The target is the regulator of G-protein signaling RGS8 from Acrasis kona.

Target sequence, which may cover just one domain: MPSVLSLILGKKTKNSSSKKPRTTSLDHKAISDLDPPSFIFSKAPISSRLSQEMTPSRFETSDEPMFVNILSNNDLHEMMKDFARSECSAENIRIWDCIQLYRSSRDYEERMQIAHYIYNTFLSIDAPRPVNIKEIHKEKAWEQIETRRMVGNLFDNIEEAVRECLEDICTRFLRTKEYLEYIELAKQRKEEQLKRESLDSDVKSV

Starting nanobody (VHH), numbered sequentially rather than by an antibody scheme: EVQLVESGGGLVQAGGSLRLSCVASGITYNMINMAWYRQPPGNERDWVATIFLNLTVYADSVKGRFTVSRDNAKNTLYLQMNSLEPEDTATYYCWDRWEEIWGQGTLVTVSS

Co-folded model of the target and the binder:
């Protein structure tokens, strides 16, 4: 699988001539402890190759659950989100997406803003889109946010619980008429493409 | 392959406004996970704002003054900058996080 490496050039320094309150040394250490989240994110992201990923043959060697492959495809991502919305469970996909963004970020301030968004939107007592997560995991996440520890594993326990929900949703999604028709059309397109390529006998650079 | 081209920079008086554009060419996807960065003269690149799907987040230094938006029909990312201050003087870059592609940048100069 190709690795998607996220680099944030602004990570090197945020101290130049800023008039903001000083950042703590803990903030810098937390960012550096989170070198590369790319292996998790590279299996989940909506990638630039979505129009060409008709079957998950590239992902056959992955041990990730099927929902990860579904959510990494732009068309299937939207279809599964629509399905989850029909079951009043779309918040699980939304928080999943936000957690992946958090993992891909290396800039401390960006992480801080994403973490506060996740907490306020999905986890707090007054959250407008609450997810069904054990209180101890919400409390641990808040403790790290409150103490400004923007480590990469901040949401790992929450992500694990969300994974369980997404596997369940995905199992039902895979049985929908919409999914089955999409996959059948994708197979037909791939077969037509392979016939066309064999007839052309050309080597094409990518 | 994707290329990003920023435009809309220039000289503006403090308190003024500018709108930056970042046009993606060669695109085969929506502009899903994009960010704006800026590099003040003689300094490192700083994060400004991120847009991911429908989520937008901003650095504290620009929150309330800057707005990021996207027009998928035009494959264009925008940064609306209001109430500009001399400290906003920088070269502004758009960044595609998943393709790891930078634009060439557009210079914004805010005079006092």
């Amino acid at each position: 699988m190709p690795s998607v490496l996220s680099l944030i050039l602004g990570k090197k320094t945020k101290n130049s001539s800023s008039k903001k309150p000083r950042t703590t040394s803990l903030d810098h250490k937390a960012i550096s402890d989170l070198d590369p989240p790319s292996f998790i994110f590279s299996k989940a992201p909506i990638s630039s190759r979505l129009s060409q990923e008709m079957t998950p043959s590239r992902f056959e060697t992955s041990d990730e659950p099927m929902f990860v492959n579904i959510l990494s495809n732009n068309d299937l991502h939207e279809m599964m989100k629509d399905f989850a919305r029909s079951e009043c469970s779309a918040e699980n996909i939304r928080i999943w997406d936000c957690i992946q963004l958090y993992r891909s970020s290396r800039d401390y301030e960006e992480r801080m803003q994403i973490a506060h968004y996740i907490y306020n939107t999905f986890l707090s007592i007054d959250a407008p889109r609450p997810v069904n997560i054990k209180e101890i995991h919400k409390e641990k996440a808040w403790e790290q946010i409150e103490t400004r520890r923007m480590v990469g594993n901040l949401f790992d326990n929450i992500e694990e619980a969300v994974r369980e929900c997404l596997e369940d949703i995905c199992t039902r999604f895979l049985r929908t008429k919409e999914y089955l028709e999409y996959i059948e059309l994708a197979k037909q397109r791939k077969e037509e493409q392979l016939k066309r390529e064999s007839l052309d006998s050309d080597v094409k650079s990518v | 392959e994707v290329q990003l081209v920023e435009s809309g920079g220039g000289l503006v008086q403090a308190g003024g406004s500018l709108r930056l554009s970042c046009v993606a060419s060669g695109i085969t996807y929506n502009m899903i996970n994009m960010a704006w960065y800026r590099q003040p003269p003689g300094n490192e690149r700083d994060w400004v704002a991120t847009i991911f799907l429908n989520l937008t987040v901003y650095a504290d230094s620009v929150k309330g003054r800057f707005t990021v938006s996207r027009d998928n029909a035009k494959n264009t990312l925008y940064l609306q900058m209001n109430s500009l201050e001399p400290e906003d003087t920088a070269t502004y870059y758009c960044w595609d996080r998943w393709e790891e592609i930078w634009g060439q940048g557009t210079l914004v100069t805010v005079s006092s």

All structures and changes in binding described here are computed predictions, and none has been checked by measurement.

The first step swaps threonine 28 to serine in CDR1 and tryptophan 95 to valine in CDR3, and the variant is expected to bind less well than the starting nanobody. Neither original residue holds a steady contact with the target, and the variant cannot be placed reliably, so contacts don't explain the loss. Removing the large tryptophan might disturb the nanobody's own packing, but the swaps aren't tested separately.

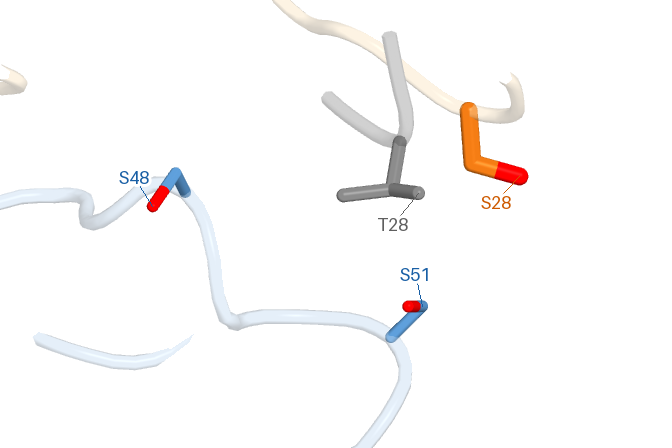
Threonine 28 to serine, overlaid on the earlier pose near target Ser48 and Ser51, with the old side chain gray, the new one orange and target residues blue. The close-ups each come from a single predicted structure, whose polar contacts are dashed; a bond that most other predictions lack is treated as absent in the text.

Introduced into the starting design, threonine 50 to histidine in CDR2 and tryptophan 98 to phenylalanine in CDR3 produce a large predicted loss in binding. Thr50 rests on the target's Leu101 and hydrogen bonds to its Glu110, while Trp98 lies against its Phe41 and Ile46. The variant has no trustworthy pose. A histidine ring may be too bulky for the threonine's spot, though either swap could be responsible.

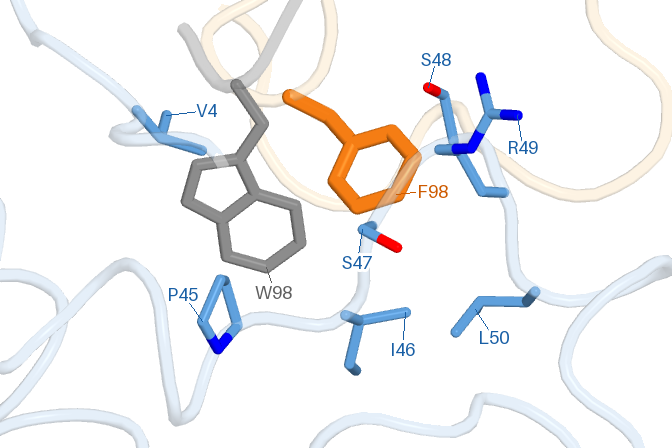
Tryptophan 98 to phenylalanine, overlaid on the earlier pose near target Pro45, Ile46 and Ser47.

Leucine 53 to histidine, in CDR2, is predicted to favor binding. The leucine sits against the target's Asp97, an awkward match between hydrocarbon and a charged group. With a shift in pose, the histidine meets the target's His77 instead, and a polar ring plausibly suits these polar surroundings better. This becomes the best design so far.

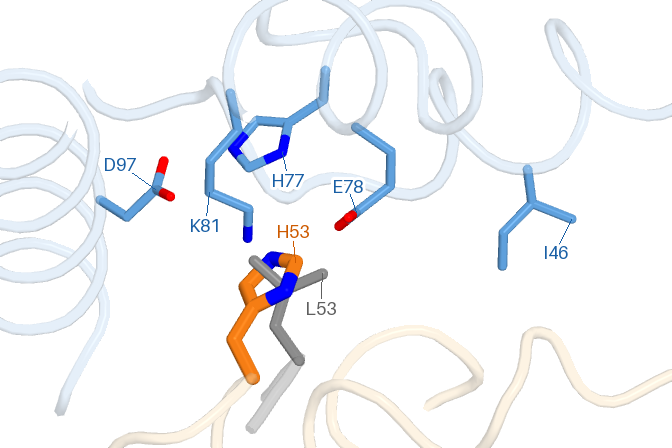
Leucine 53 to histidine, with target His77, Glu78, Lys81 and Asp97.

Next to that design, the tryptophan 98 to threonine variant binds better in the model. By now Trp98 only grazes the target's Ile46 and Asn74, and the threonine makes no lasting contact at all. My guess is that shedding a large, underused ring lets the rest of the interface settle, since the pose does move. Thr98 is carried forward along with His53.

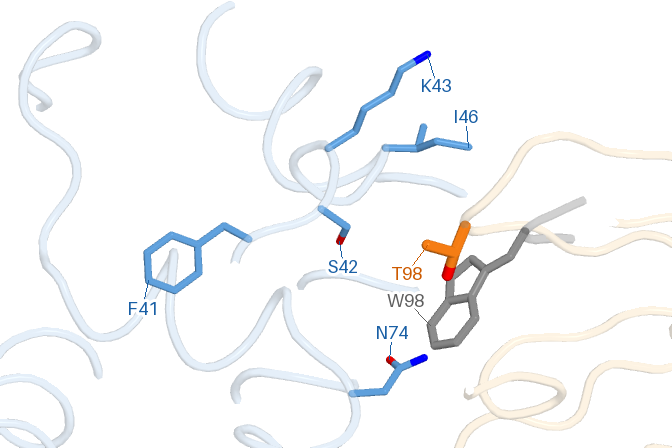
Tryptophan 98 to threonine, with target Phe41, Ile46 and Asn74.

Given threonine 50 to asparagine, the nanobody is expected to fall short of the best design so far. Asn50 keeps the hydrogen bond to target Glu110 and adds packing against that residue and Leu101. The binder's Phe52 and Leu55 also gain contacts, while its Arg97 comes off target Leu101. More contact evidently needn't mean a better fit, and the compact threonine may simply seat the loop better. Thr50 stays.

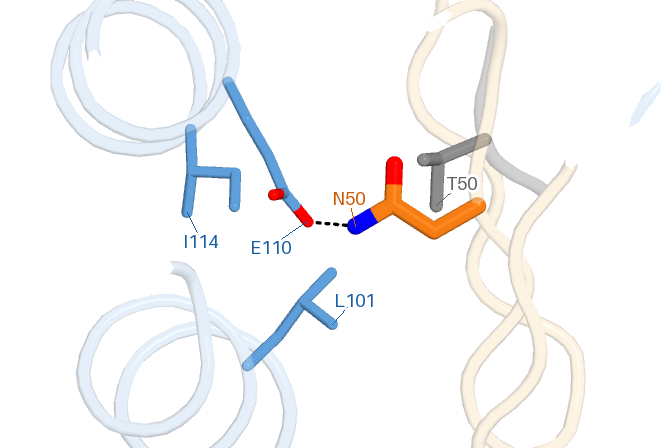
Threonine 50 to asparagine, with target Leu101, Glu110 and Ile114.

Swapping tyrosine 58 to arginine in CDR2 and arginine 97 to serine in CDR3 produces a large drop in computed binding. Position 58 only skims the target with either side chain. Arg97, however, lies on target Leu101 and forms a salt bridge with Glu110; serine does neither, and the nanobody docks differently. The lost charge pair is the likelier cause, although this double swap can't prove it. Both are dropped.

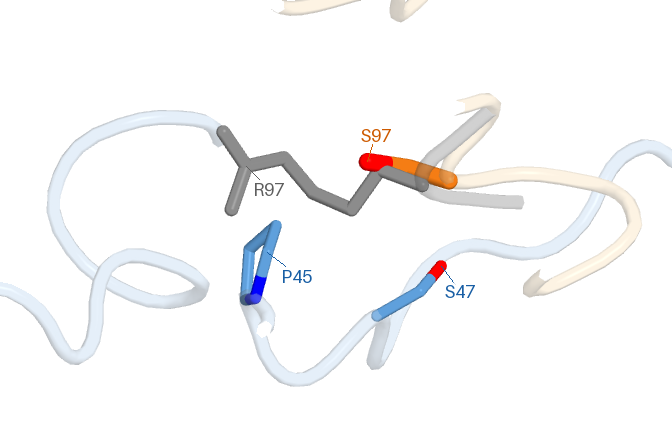
Arginine 97 to serine, with the old binder overlaid on the new pose near target Pro45 and Ser47.

Phenylalanine 52 to tyrosine, in CDR2, is predicted to be about neutral for binding. Both rings lie against the target's Asp97 and Leu101, and the tyrosine also reaches Gln100 in a different pose. The added hydroxyl seems tolerated without offering much, so the best design so far keeps Phe52.

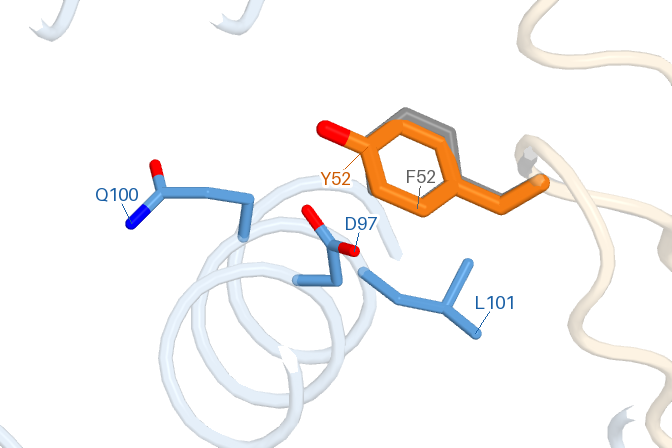
Phenylalanine 52 to tyrosine, with the old binder overlaid on the new pose near target Asp97, Gln100 and Leu101.

Against the best design so far, a variant with phenylalanine 52 to isoleucine and valine 57 to proline is modelled to bind far worse. These CDR2 residues originally cover the target's Asp97 and Leu101, and its Gln113, respectively. No dependable pose emerges afterward. Isoleucine gives up the flat ring, while proline restricts the backbone and removes its amide hydrogen, so either could do harm. Neither is kept.

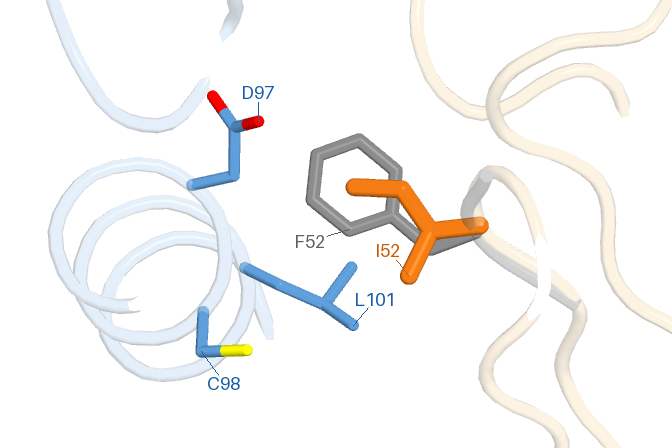
Phenylalanine 52 to isoleucine, overlaid on the earlier pose near target Asp97, Cys98 and Leu101.

With phenylalanine 52 to tyrosine and asparagine 54 to aspartate, both in CDR2, the nanobody is expected to surpass the best design so far. Tyr52 keeps the ring contacts with target Asp97 and Leu101. Where Asn54 has no steady partner, the similarly sized but negative Asp54 forms a salt bridge with target Arg94. As the pose adjusts, the binder's Leu55 picks up target Cys98 and its Val57 picks up Ile114. Since the tyrosine alone is neutral, the aspartate probably drives the gain, perhaps with the tyrosine's help. Both are carried forward.

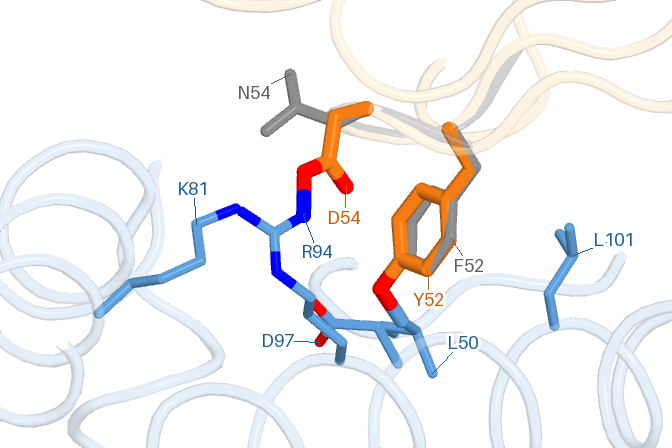
Phenylalanine 52 to tyrosine and asparagine 54 to aspartate, with the old binder overlaid on the new pose near target Arg94, Asp97 and Leu101.

Introduced together, alanine 59 to threonine in CDR2 and isoleucine 101 to tyrosine in CDR3 produce no clear net change in predicted binding. Thr59 brushes target Glu109, as alanine does, and also Gln113. Tyr101 just reaches target Lys14 from a previously idle position. Elsewhere the binder gains a hydrogen bond from Arg97 to target Ser104 and a salt bridge from Glu100 to target Arg106, but loses Val57's packing on Gln113 and Asp60's backbone hydrogen bond with Glu109. The trade appears to cancel out, and neither swap is kept.

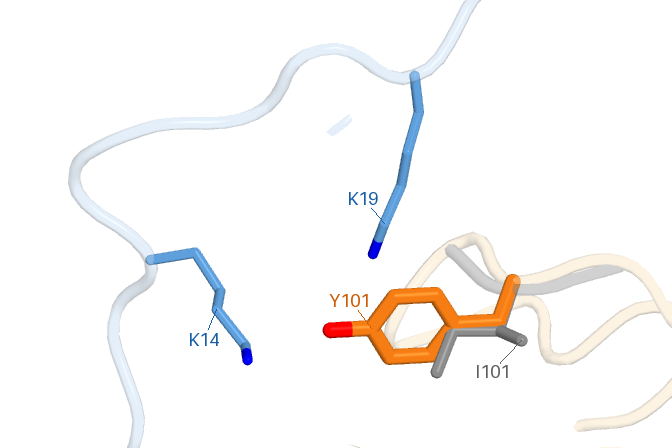
Isoleucine 101 to tyrosine, with the old binder overlaid on the new pose near target Lys14 and Lys19.

The CDR3 pair threonine 98 to glutamate and glutamate 99 to arginine is computed to be roughly neutral for binding. Neither position engages the target steadily before or after, which probably explains why rearranging charges here matters so little. The binder's Val57 gains a contact with target Tyr117, but the best design so far stands.

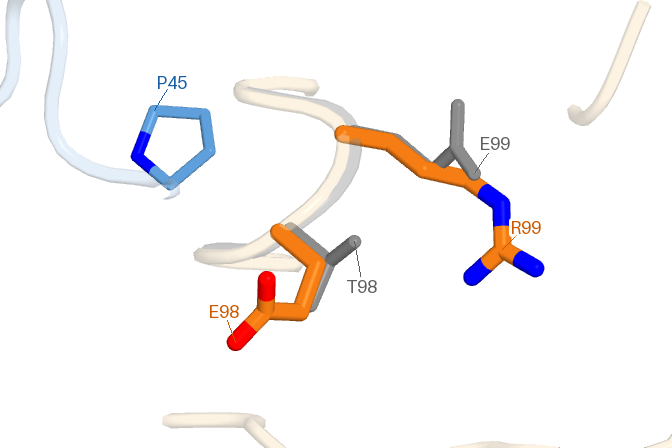
Threonine 98 to glutamate and glutamate 99 to arginine, with the old binder overlaid on the new pose near target Pro45.

Compared with the best design so far, the glutamate 100 to aspartate variant binds about equally well in the prediction. This CDR3 swap shortens an acidic side chain that has no regular partner in either form. A hydrogen bond appears between the binder's Arg97 and target Ser104, again without an evident benefit, so Glu100 stays.

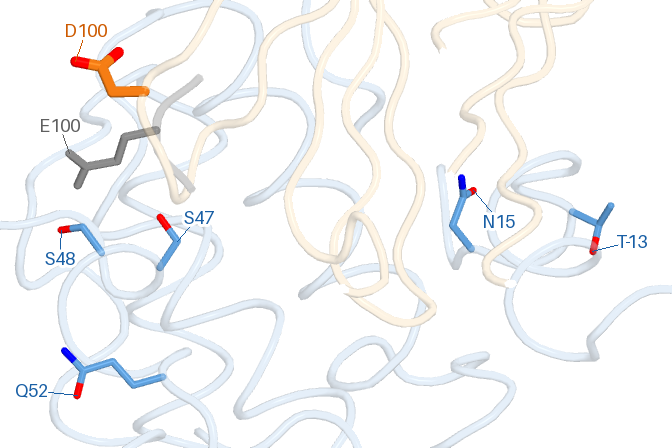
Glutamate 100 to aspartate, with target Thr13, Asn15, Ser47 and Ser48.

Given isoleucine 32 to valine in CDR1, the variant is expected to roughly match the best design so far. Ile32 leans on target Asn74, which the shorter valine hardly reaches, while the binder's His53 gains contact with target Asp97. The CDR1 contact is either minor or compensated, and the swap isn't adopted.

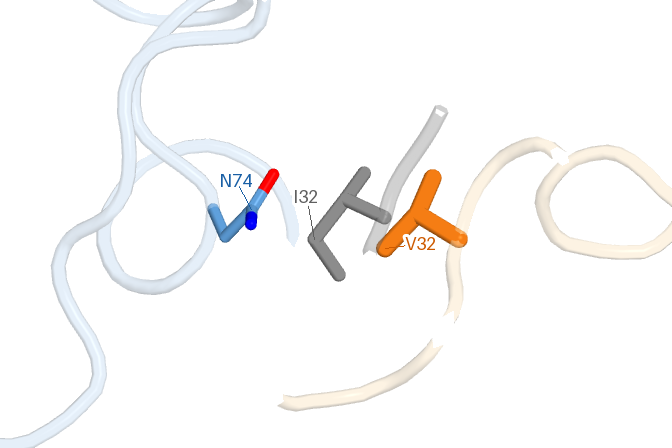
Isoleucine 32 to valine, with target Asn74.

Putting threonine 56 to glutamate into CDR2 produces essentially no change in modelled binding. Its neighbors in the loop touch the target, but neither side chain at 56 does so consistently, so the new charge has nothing to pair with. The binder's His53 again picks up target Asp97, and the design keeps Thr56.

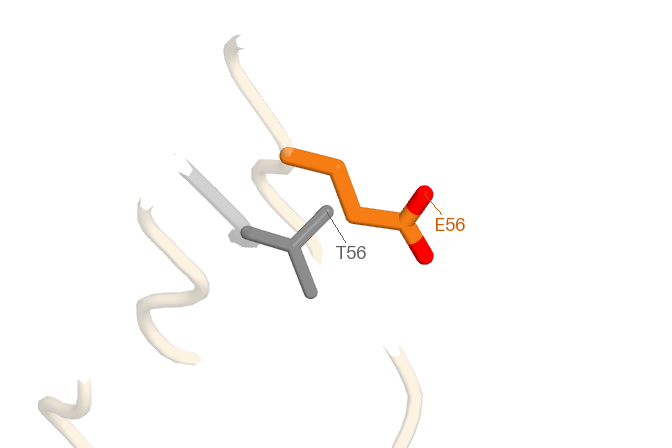
Threonine 56 to glutamate, with no target residue close enough to draw.

Tyrosine 52 to tryptophan is predicted to be unfavorable for binding. The larger ring still lies on target Asp97 and Leu101 and even adds a hydrogen bond to the Asp97 backbone, so the contacts alone don't account for the loss. Its bulk may nudge the loop into a poorer fit. Tyr52 stays.

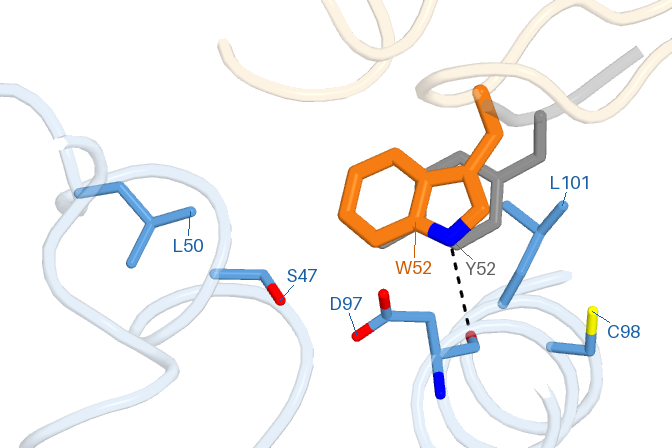
Tyrosine 52 to tryptophan, with target Leu50, Asp97, Cys98 and Leu101.

Next to the best design so far, the tyrosine 52 to valine variant is computed to bind worse. Valine still meets target Leu101 but no longer reaches Asp97, and the binder's His53 taking up that contact doesn't make up for it. Together with the tryptophan result, this suggests the site is sized for one six-membered ring. The swap is dropped.

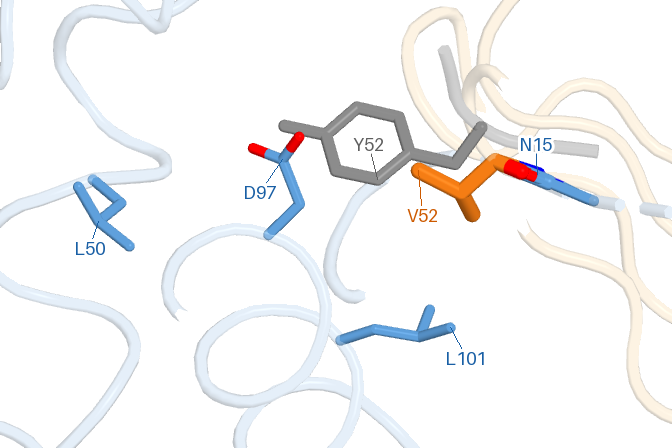
Tyrosine 52 to valine, with target Leu50, Asp97 and Leu101.

With tyrosine 29 to phenylalanine in CDR1, the nanobody is expected to about equal the best design so far. Tyr29 rests on target Asn74, and without the hydroxyl the ring has no stable contact. As with position 32, loosening the hold on Asn74 seems to cost little. Tyr29 is retained.

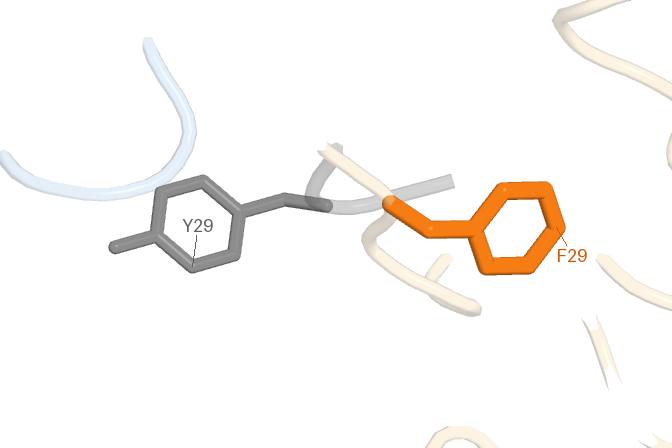
Tyrosine 29 to phenylalanine, with the old binder overlaid on the new pose and no target residue close enough to draw.

The best design overall carries four swaps: phenylalanine 52 to tyrosine, leucine 53 to histidine, asparagine 54 to aspartate and tryptophan 98 to threonine. It is predicted to bind far better than the starting nanobody, and its interface is modelled with confidence.

Final sequence: EVQLVESGGGLVQAGGSLRLSCVASGITYNMINMAWYRQPPGNERDWVATIYHDLTVYADSVKGRFTVSRDNAKNTLYLQMNSLEPEDTATYYCWDRTEEIWGQGTLVTVSS

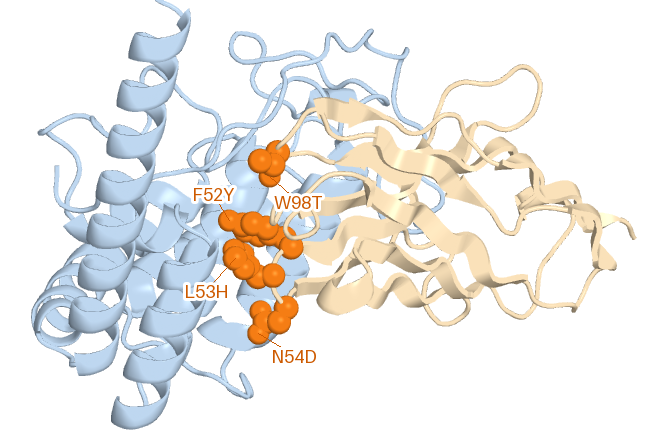
The whole final complex, with the target pale blue, the binder pale orange and side chains that differ from the start as orange spheres.

For this target, the predictions favor a binder that covers its helical surface mainly with CDR2. They favor tyrosine or phenylalanine at binder position 52 over target Asp97 and Leu101, histidine at 53 against target His77, and aspartate at 54 facing target Arg94. Target Glu110 appears best served by a compact hydrogen-bonding threonine at binder position 50 and a positive arginine at 97.

Around these, the binder's hydrophobic Leu55 lies on target Cys98, Leu101 and Tyr117, and its Val57 on Gln113 and Ile114. In the framework, Trp47 covers target Asp107, Glu109, Glu110 and Gln113, while Asp60 and Lys63 hydrogen bond to Gln113. None of these five is swapped on its own, so their value is inferred from the structure.

The modelled results argue against tryptophan or valine at binder position 52, a larger side chain at 50, and a return to tryptophan at 98. Removing Arg97 or Trp95, or putting proline at 57, also looks risky, though each appears only in a double swap. The swaps tried at binder positions 29, 32, 56, 59 and 99 to 101 change predicted binding little, so the best prospects lie in matching size and charge along the target's helices from Arg94 to Tyr117 and at His77.